Engineer: The target is a quinol monooxygenase from Oxalobacteraceae: MLVFSVTLTAKPDAGPALIELAAMLAPLSRAEPGCIRYDFLQSPHTPNKFVFFELWKSRADLDEHFQTSHFKTLAEQLPALIDGEAEAVSYETEGPKPGF

The starting binder is a nanobody: EVQLLESGGGLVQPGGSLRLSCAASGFDLGEYSSSWVRQAPGKGPEWVSGILGFIGKTYYARSVKGRFTISRDNSKNTLYLQMNSLRAEDTAVYYCARHRPSLLVKDWDSRIEYRGQGTLVTVSS

Where do they meet?

Analyst: The structures and binding outcomes here are all predictions, with no affinity measurements behind them. Numbering is sequential along each chain, not by an antibody scheme.

The target offers a hydrophobic patch built from strand residues F4 and V6 and helix residues F66, F71, A75 and P79. Around it lie R59 on a helix, E85 and A86 in a loop, and a strand running from E87 to S90. The binder covers the patch with F54 and I55 from CDR2 and L103 and L104 from CDR3, while CDR1 reaches the target's R59.

Engineer: The first round tries R111N in CDR3. What happens?

Analyst: Predicted binding is improved, and this becomes the working design. Arginine forms salt bridges with target E85 and E87, whereas asparagine only grazes E85. Binder S102 and V105 also loosen their hold on E85, but E31 gains a hydrogen bond to target S90, and F54 now rests against target V89. A better fit along that strand may outweigh the lost charge pairs.

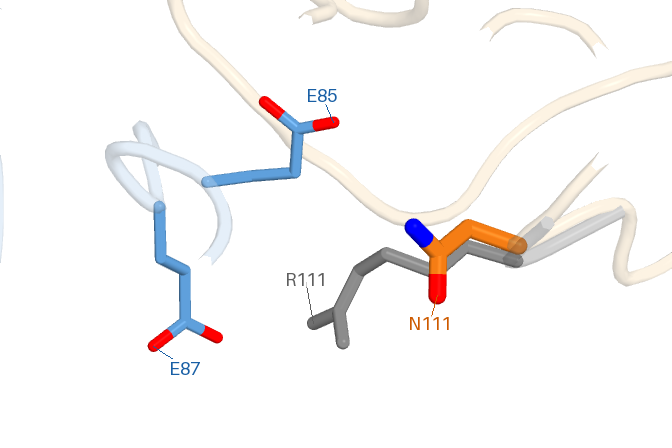
R111N beside target E85 and E87, with the old side chain gray, the new one orange and target residues blue. In every panel, a dashed line is a polar contact in that particular model; the text goes by what most predictions agree on, which may be fewer bonds.

Engineer: What about F54K in CDR2 with S102F in CDR3?

Analyst: Predicted binding is greatly reduced, and no reliable bound arrangement emerges. F54 lies against target F4, R59, F66 and A88 through S90, while S102 skims E85 through A88. A charge in the hydrophobic patch could be costly, as could a bulky ring replacing serine, but their effects cannot be separated here.

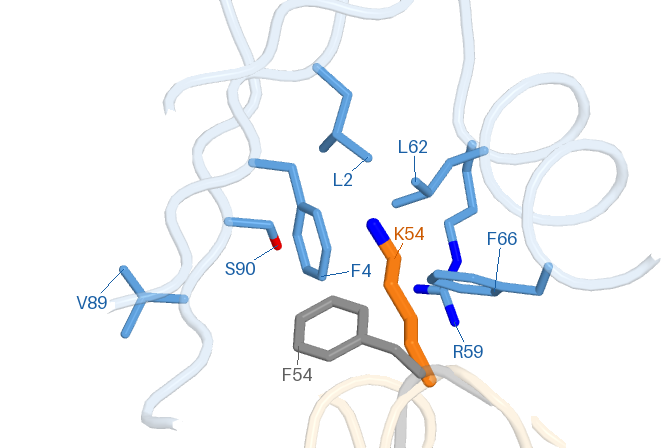
F54K laid onto the earlier design's pose, near target F4, R59 and F66.

Engineer: And I55Y with S102A, in the same loops?

Analyst: That pair reduces predicted binding. Isoleucine touches target F66 and F71; tyrosine keeps F71 but trades F66 for A75, and binder F54 slips off target V89. Alanine makes the same faint contacts as serine. The changed packing suggests the tyrosine is responsible, though neither substitution is tested alone.

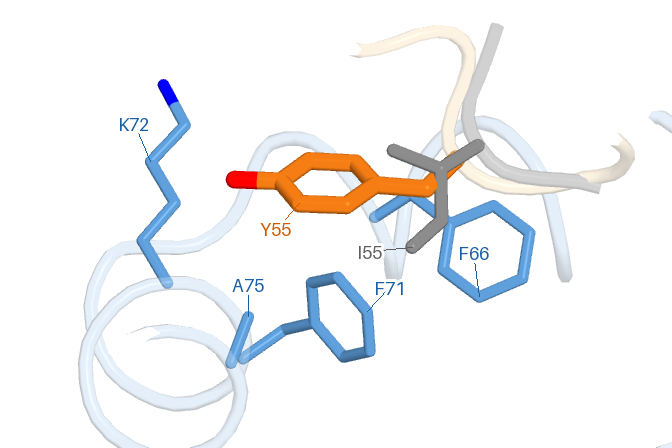
I55Y with target F66, F71 and A75.

Engineer: How does L104F in CDR3 fare?

Analyst: Predicted binding is reduced. Leucine sits on target A75 and P79. Phenylalanine keeps P79, leaves A75 and reaches L78, I82 and A86. Touching more residues need not mean fitting better, and leucine's shape may simply suit this helix surface more closely.

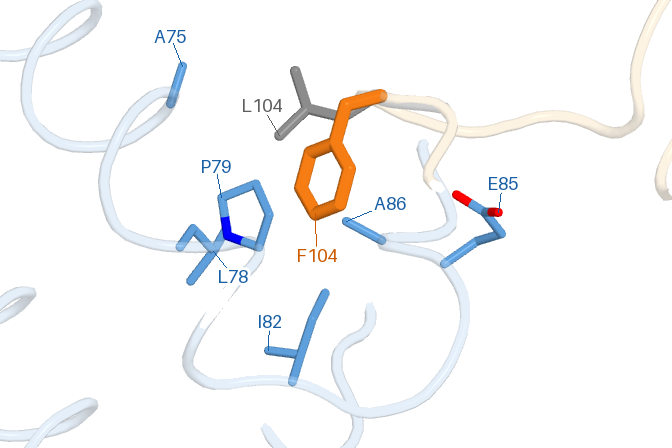
L104F among target A75, L78, P79, I82 and A86.

Engineer: What comes of G30E and E31D together in CDR1?

Analyst: They sharply reduce predicted binding, leaving the binder's placement uncertain. In the working design, the G30 backbone hydrogen-bonds to target R59, and E31 to target S90. Aspartate may be too short to reach S90, or glutamate may disturb the loop beside R59. Either or both could contribute.

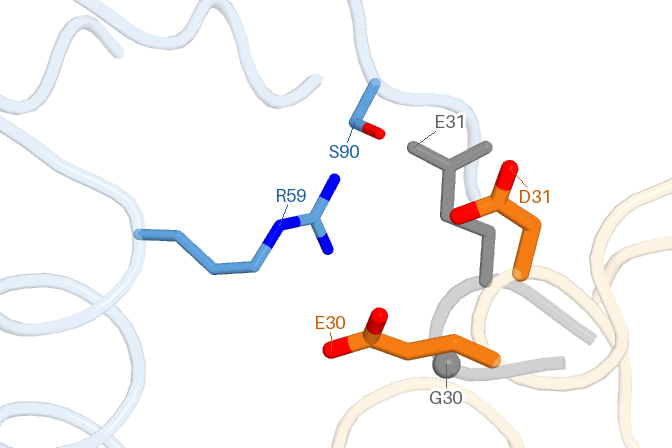
G30E and E31D with target R59 and S90.

Engineer: Suppose G30E is paired with N111G in CDR3?

Analyst: Again predicted binding is greatly reduced, with no dependable pose. N111 has only slight contact with target E85, although glycine could make CDR3 floppier. Sharing G30E with the previous round casts suspicion on that glutamate, despite the target's positive R59 nearby, but does not isolate it.

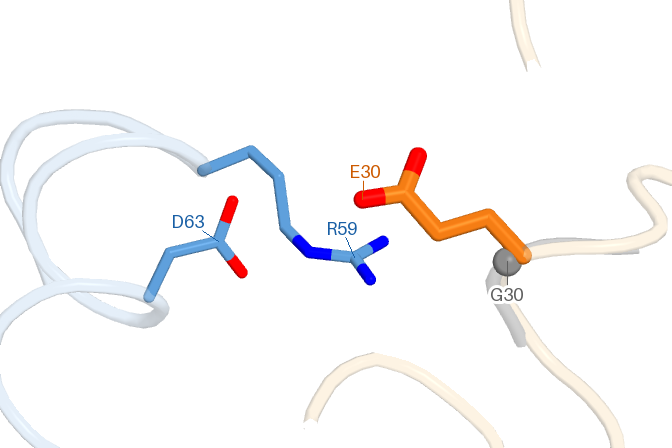
G30E laid onto the earlier design's pose, beside target R59 and D63.

Engineer: What does F54Y do in CDR2?

Analyst: It brings a large reduction in predicted binding, and the complex cannot be placed with confidence. Tyrosine adds just a hydroxyl to the ring lodged among target F4, R59, F66 and the strand. That space plausibly lacks either room or a hydrogen-bond partner for it.

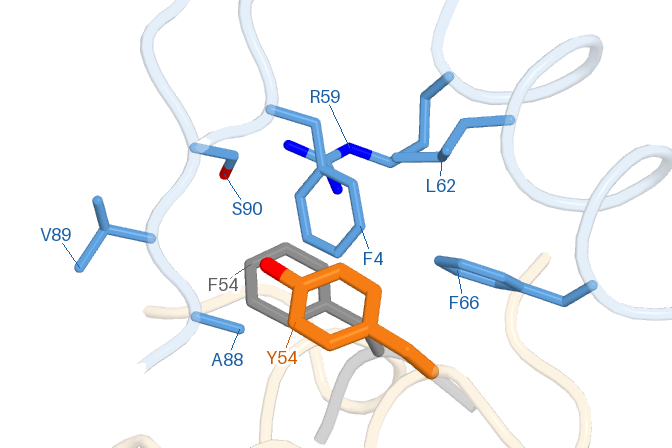
F54Y among target F4, R59, F66 and A88 through S90.

Engineer: How about G30R in CDR1?

Analyst: Predicted binding is greatly improved, so R30 joins N111 in the working design. The backbone hydrogen bond to target R59 survives, the new side chain lies against R59, and binder F54 gains its own backbone hydrogen bond to that residue. This brings like charges close, but arginines can stack their flat ends, and the added packing and bonding may outweigh the repulsion.

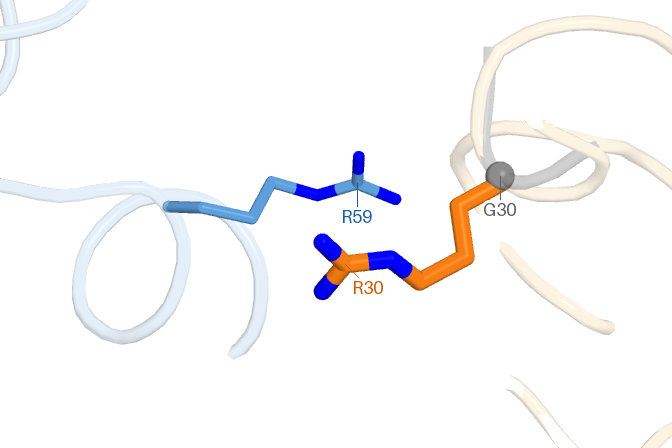
G30R next to target R59.

Engineer: On that background, what is the effect of F54T?

Analyst: Predicted binding is strongly reduced. Threonine touches target F66 and F71 but gives up the ring's contacts with F4, R59 and the strand. Binder R30 loses its hydrogen bond to R59, while E31 leaves target S90 for a salt bridge with R59. Neither that bridge nor a new bond from binder S102 to the target's A86 backbone appears to compensate for the missing ring.

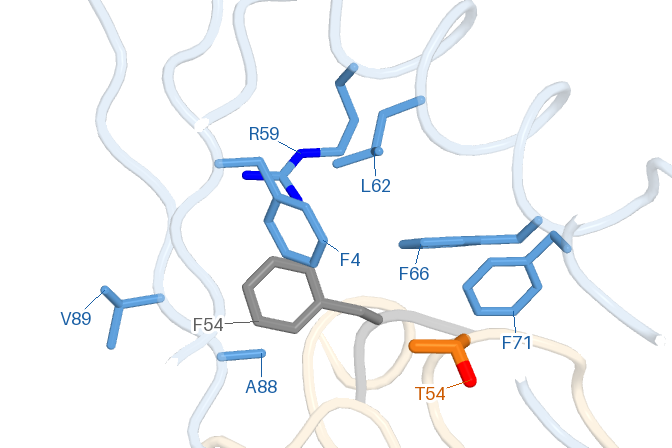
F54T with target F4, R59, F66 and F71.

Engineer: And R30W in CDR1?

Analyst: That substitution greatly reduces predicted binding. Tryptophan contacts target L2, R59 and L62 and hydrogen-bonds to D63, while binder D28 gains a salt bridge to R59. At target E85, a hydrogen bond from binder N111 replaces one from D107. However, the backbone bonds from binder positions 30 and 54 to R59 both disappear, and they may matter more than the additions.

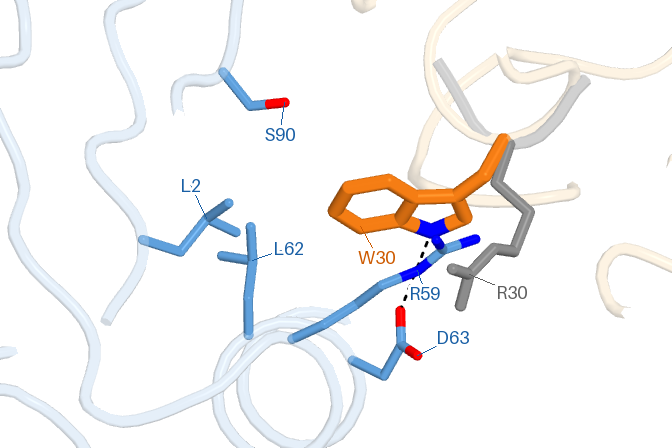
R30W among target L2, R59, L62 and D63.

Engineer: Where does D107N in CDR3 land?

Analyst: Predicted binding is essentially unchanged, and the working design keeps aspartate. Its backbone hydrogen bond to target E85 fades to a glancing contact with asparagine, suggesting that neither this bond nor the negative charge contributes much overall.

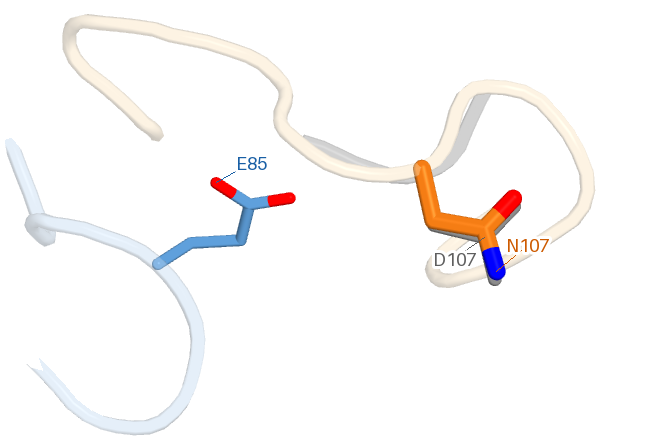
D107N beside target E85.

Engineer: The next round combines N111T and E113D, both in CDR3. What is the result?

Analyst: Predicted binding is improved, and both are carried forward. Threonine settles against target E85, which asparagine hardly reaches. Position 113 has no lasting target contact with either side chain. The threonine packing is the visible change, but an indirect effect of D113 on the loop is also possible.

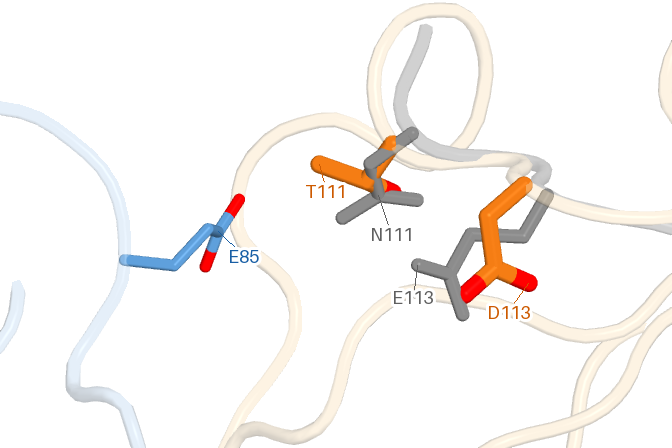
N111T and E113D with target E85.

Engineer: What follows from P101I in CDR3?

Analyst: A steep reduction in predicted binding, without a trustworthy pose. Proline only brushes target A86 through V89, so direct contacts explain little. Its ring restricts the backbone and may hold CDR3 in the shape that presents the neighbouring leucines.

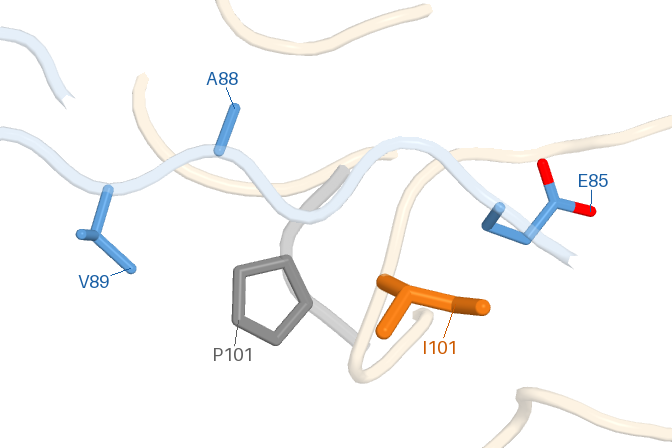
P101I laid onto the earlier design's pose, near target E85, A88 and V89.

Engineer: And L103V, further along that loop?

Analyst: Predicted binding is greatly reduced. Valine preserves the main-chain hydrogen bond with target A86 and the contact with F4, but no longer reaches F71. Binder F54 also loses its backbone bond to target R59, though K106 gains contact with target I82. Leucine's extra length seems necessary to span the aromatic patch.

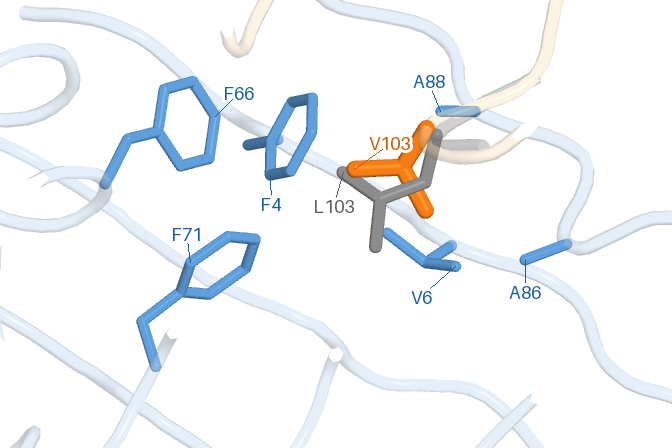
L103V with target F4, F71 and A86.

Engineer: How does K106L in CDR3 compare?

Analyst: It reduces predicted binding. Lysine hydrogen-bonds to the target backbone at P79, I82 and G84. Leucine retains the packing against P79 and E85 and the backbone bond to E85, but its side chain cannot donate hydrogen bonds. Binder T111 also loses its packing against E85. Lysine's amino group appears worth having even near the target's positive K11.

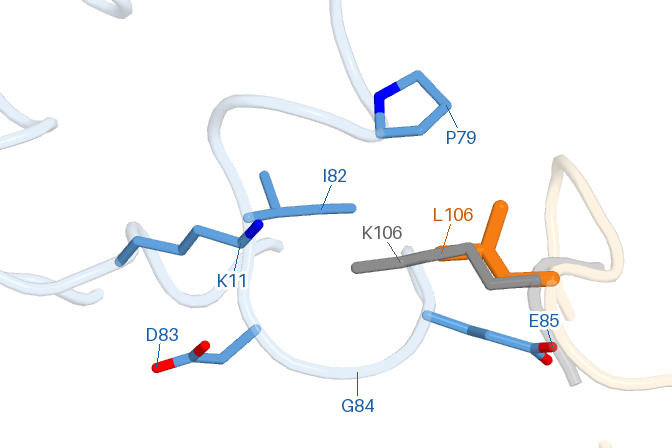
K106L with target K11, P79, I82, G84 and E85.

Engineer: What about F54L in CDR2?

Analyst: Predicted binding is reduced by a wide margin. Leucine still meets target F4 and F66, but loses R59 and the stretch from A88 to S90. Hydrophobicity alone seems insufficient, probably because it takes a broad, flat ring to touch all these surfaces at once.

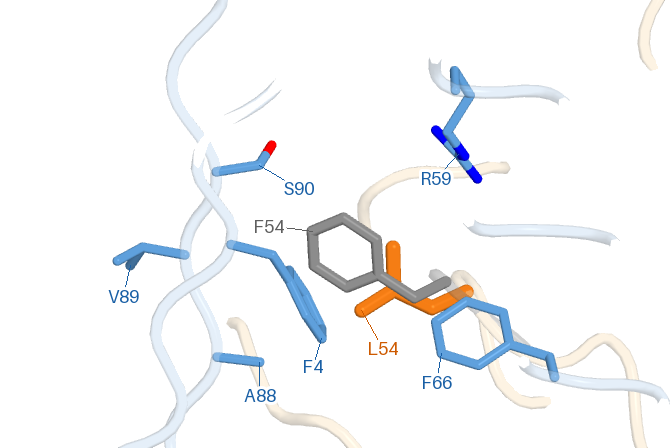
F54L among target F4, R59, F66 and A88 through S90.

Engineer: What happens with R30Q in CDR1?

Analyst: Here predicted binding is sharply reduced. Glutamine removes the like-charge pairing with target R59, yet scarcely touches that residue and loses the backbone hydrogen bond. Binder F54 also stops packing against R59. A long polar side chain apparently cannot stand in for arginine in organising this corner.

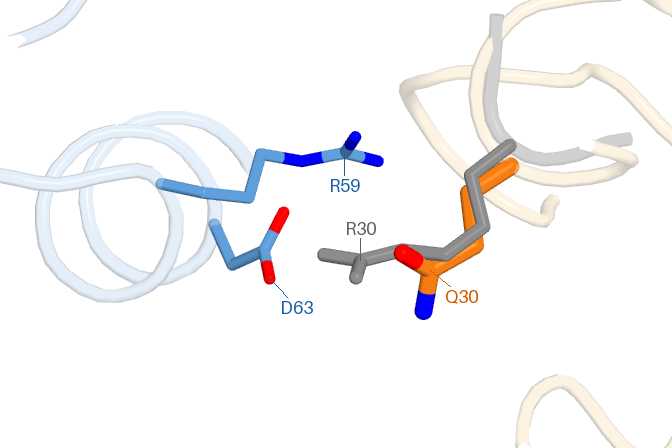
R30Q beside target R59 and D63.

Engineer: And F54D in CDR2?

Analyst: It greatly reduces predicted binding and yields no convincing bound structure. Aspartate could in principle pair with target R59, but it would put a small, charged group where the ring covers F4 and F66. Lost packing and the cost of burying a charge are likely reasons.

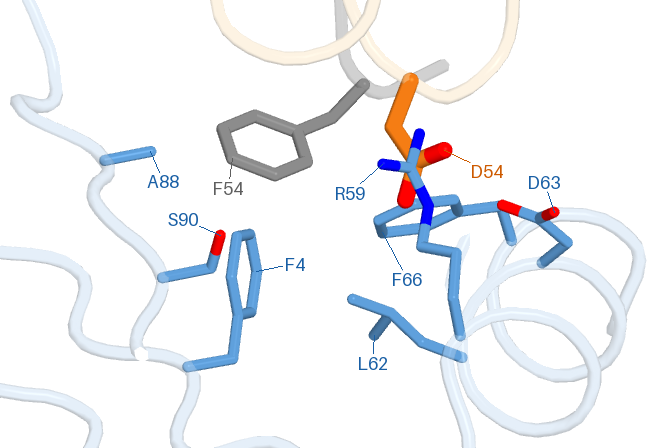
F54D laid onto the earlier design's pose, near target F4, R59 and F66.

Engineer: How does V105A in CDR3 turn out?

Analyst: Predicted binding is reduced. Valine lightly touches target E85, whereas alanine has no consistent contact. Binder K106 loses its packing against E85, while S102 gains packing and a hydrogen bond there and L104 reaches target L78. These mixed changes do not clearly explain the outcome.

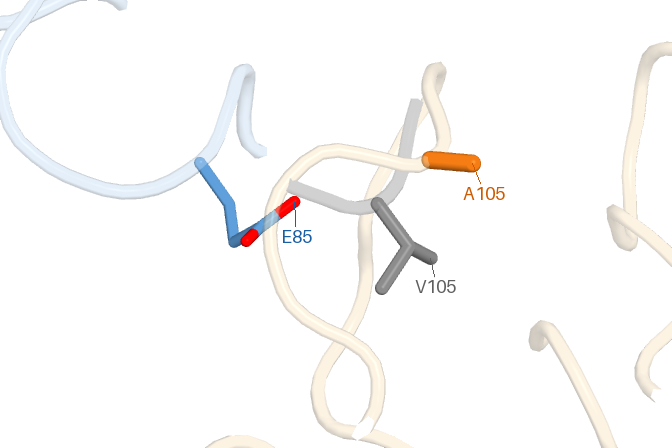
V105A beside target E85.

Engineer: Which design ranks highest overall?

Analyst: The one carrying G30R, R111T and E113D, with a confidently modelled interface and predicted binding greatly improved over the start: EVQLLESGGGLVQPGGSLRLSCAASGFDLREYSSSWVRQAPGKGPEWVSGILGFIGKTYYARSVKGRFTISRDNSKNTLYLQMNSLRAEDTAVYYCARHRPSLLVKDWDSTIDYRGQGTLVTVSS

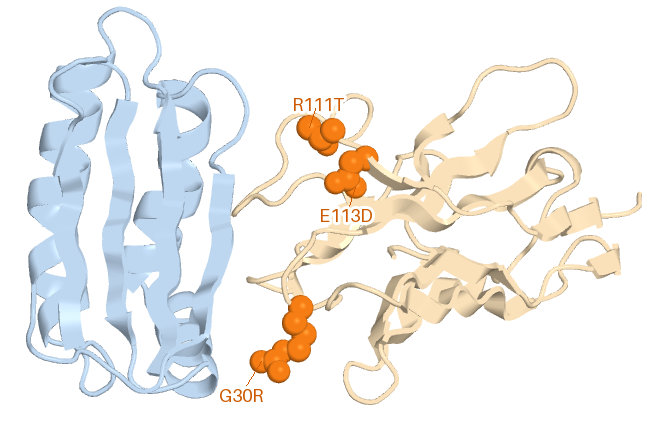
The whole final complex, with the target pale blue, the binder pale orange and side chains that differ from the start as orange spheres.

Engineer: So what does this target want from a binder?

Analyst: The predictions favor a closely fitted hydrophobic centre. Binder position 54 wants phenylalanine against target F4, R59, F66 and the strand, and 103 wants leucine, spanning F4 and F71 while its backbone pairs with A86. Binder I55 and L104 complete that surface, and variants with aromatic rings there fare worse.

At the rim, they favor arginine at binder position 30 beside target R59, and lysine at 106 to bond with the target backbone. Binder E31 supplies a hydrogen bond to target S90. At binder 111, asparagine is preferred to arginine, and threonine together with D113 does better still. P101 and V105 are worth keeping despite their light contacts, perhaps for loop shape.

The changes to avoid are shrinking, charging or hydroxylating F54, shortening L103, removing the amino group of K106, and replacing R30 with tryptophan or glutamine; glutamate there is also suspect. Charge matching alone is a poor guide on this surface, where the predictions favor close fit and well-placed backbone hydrogen bonds.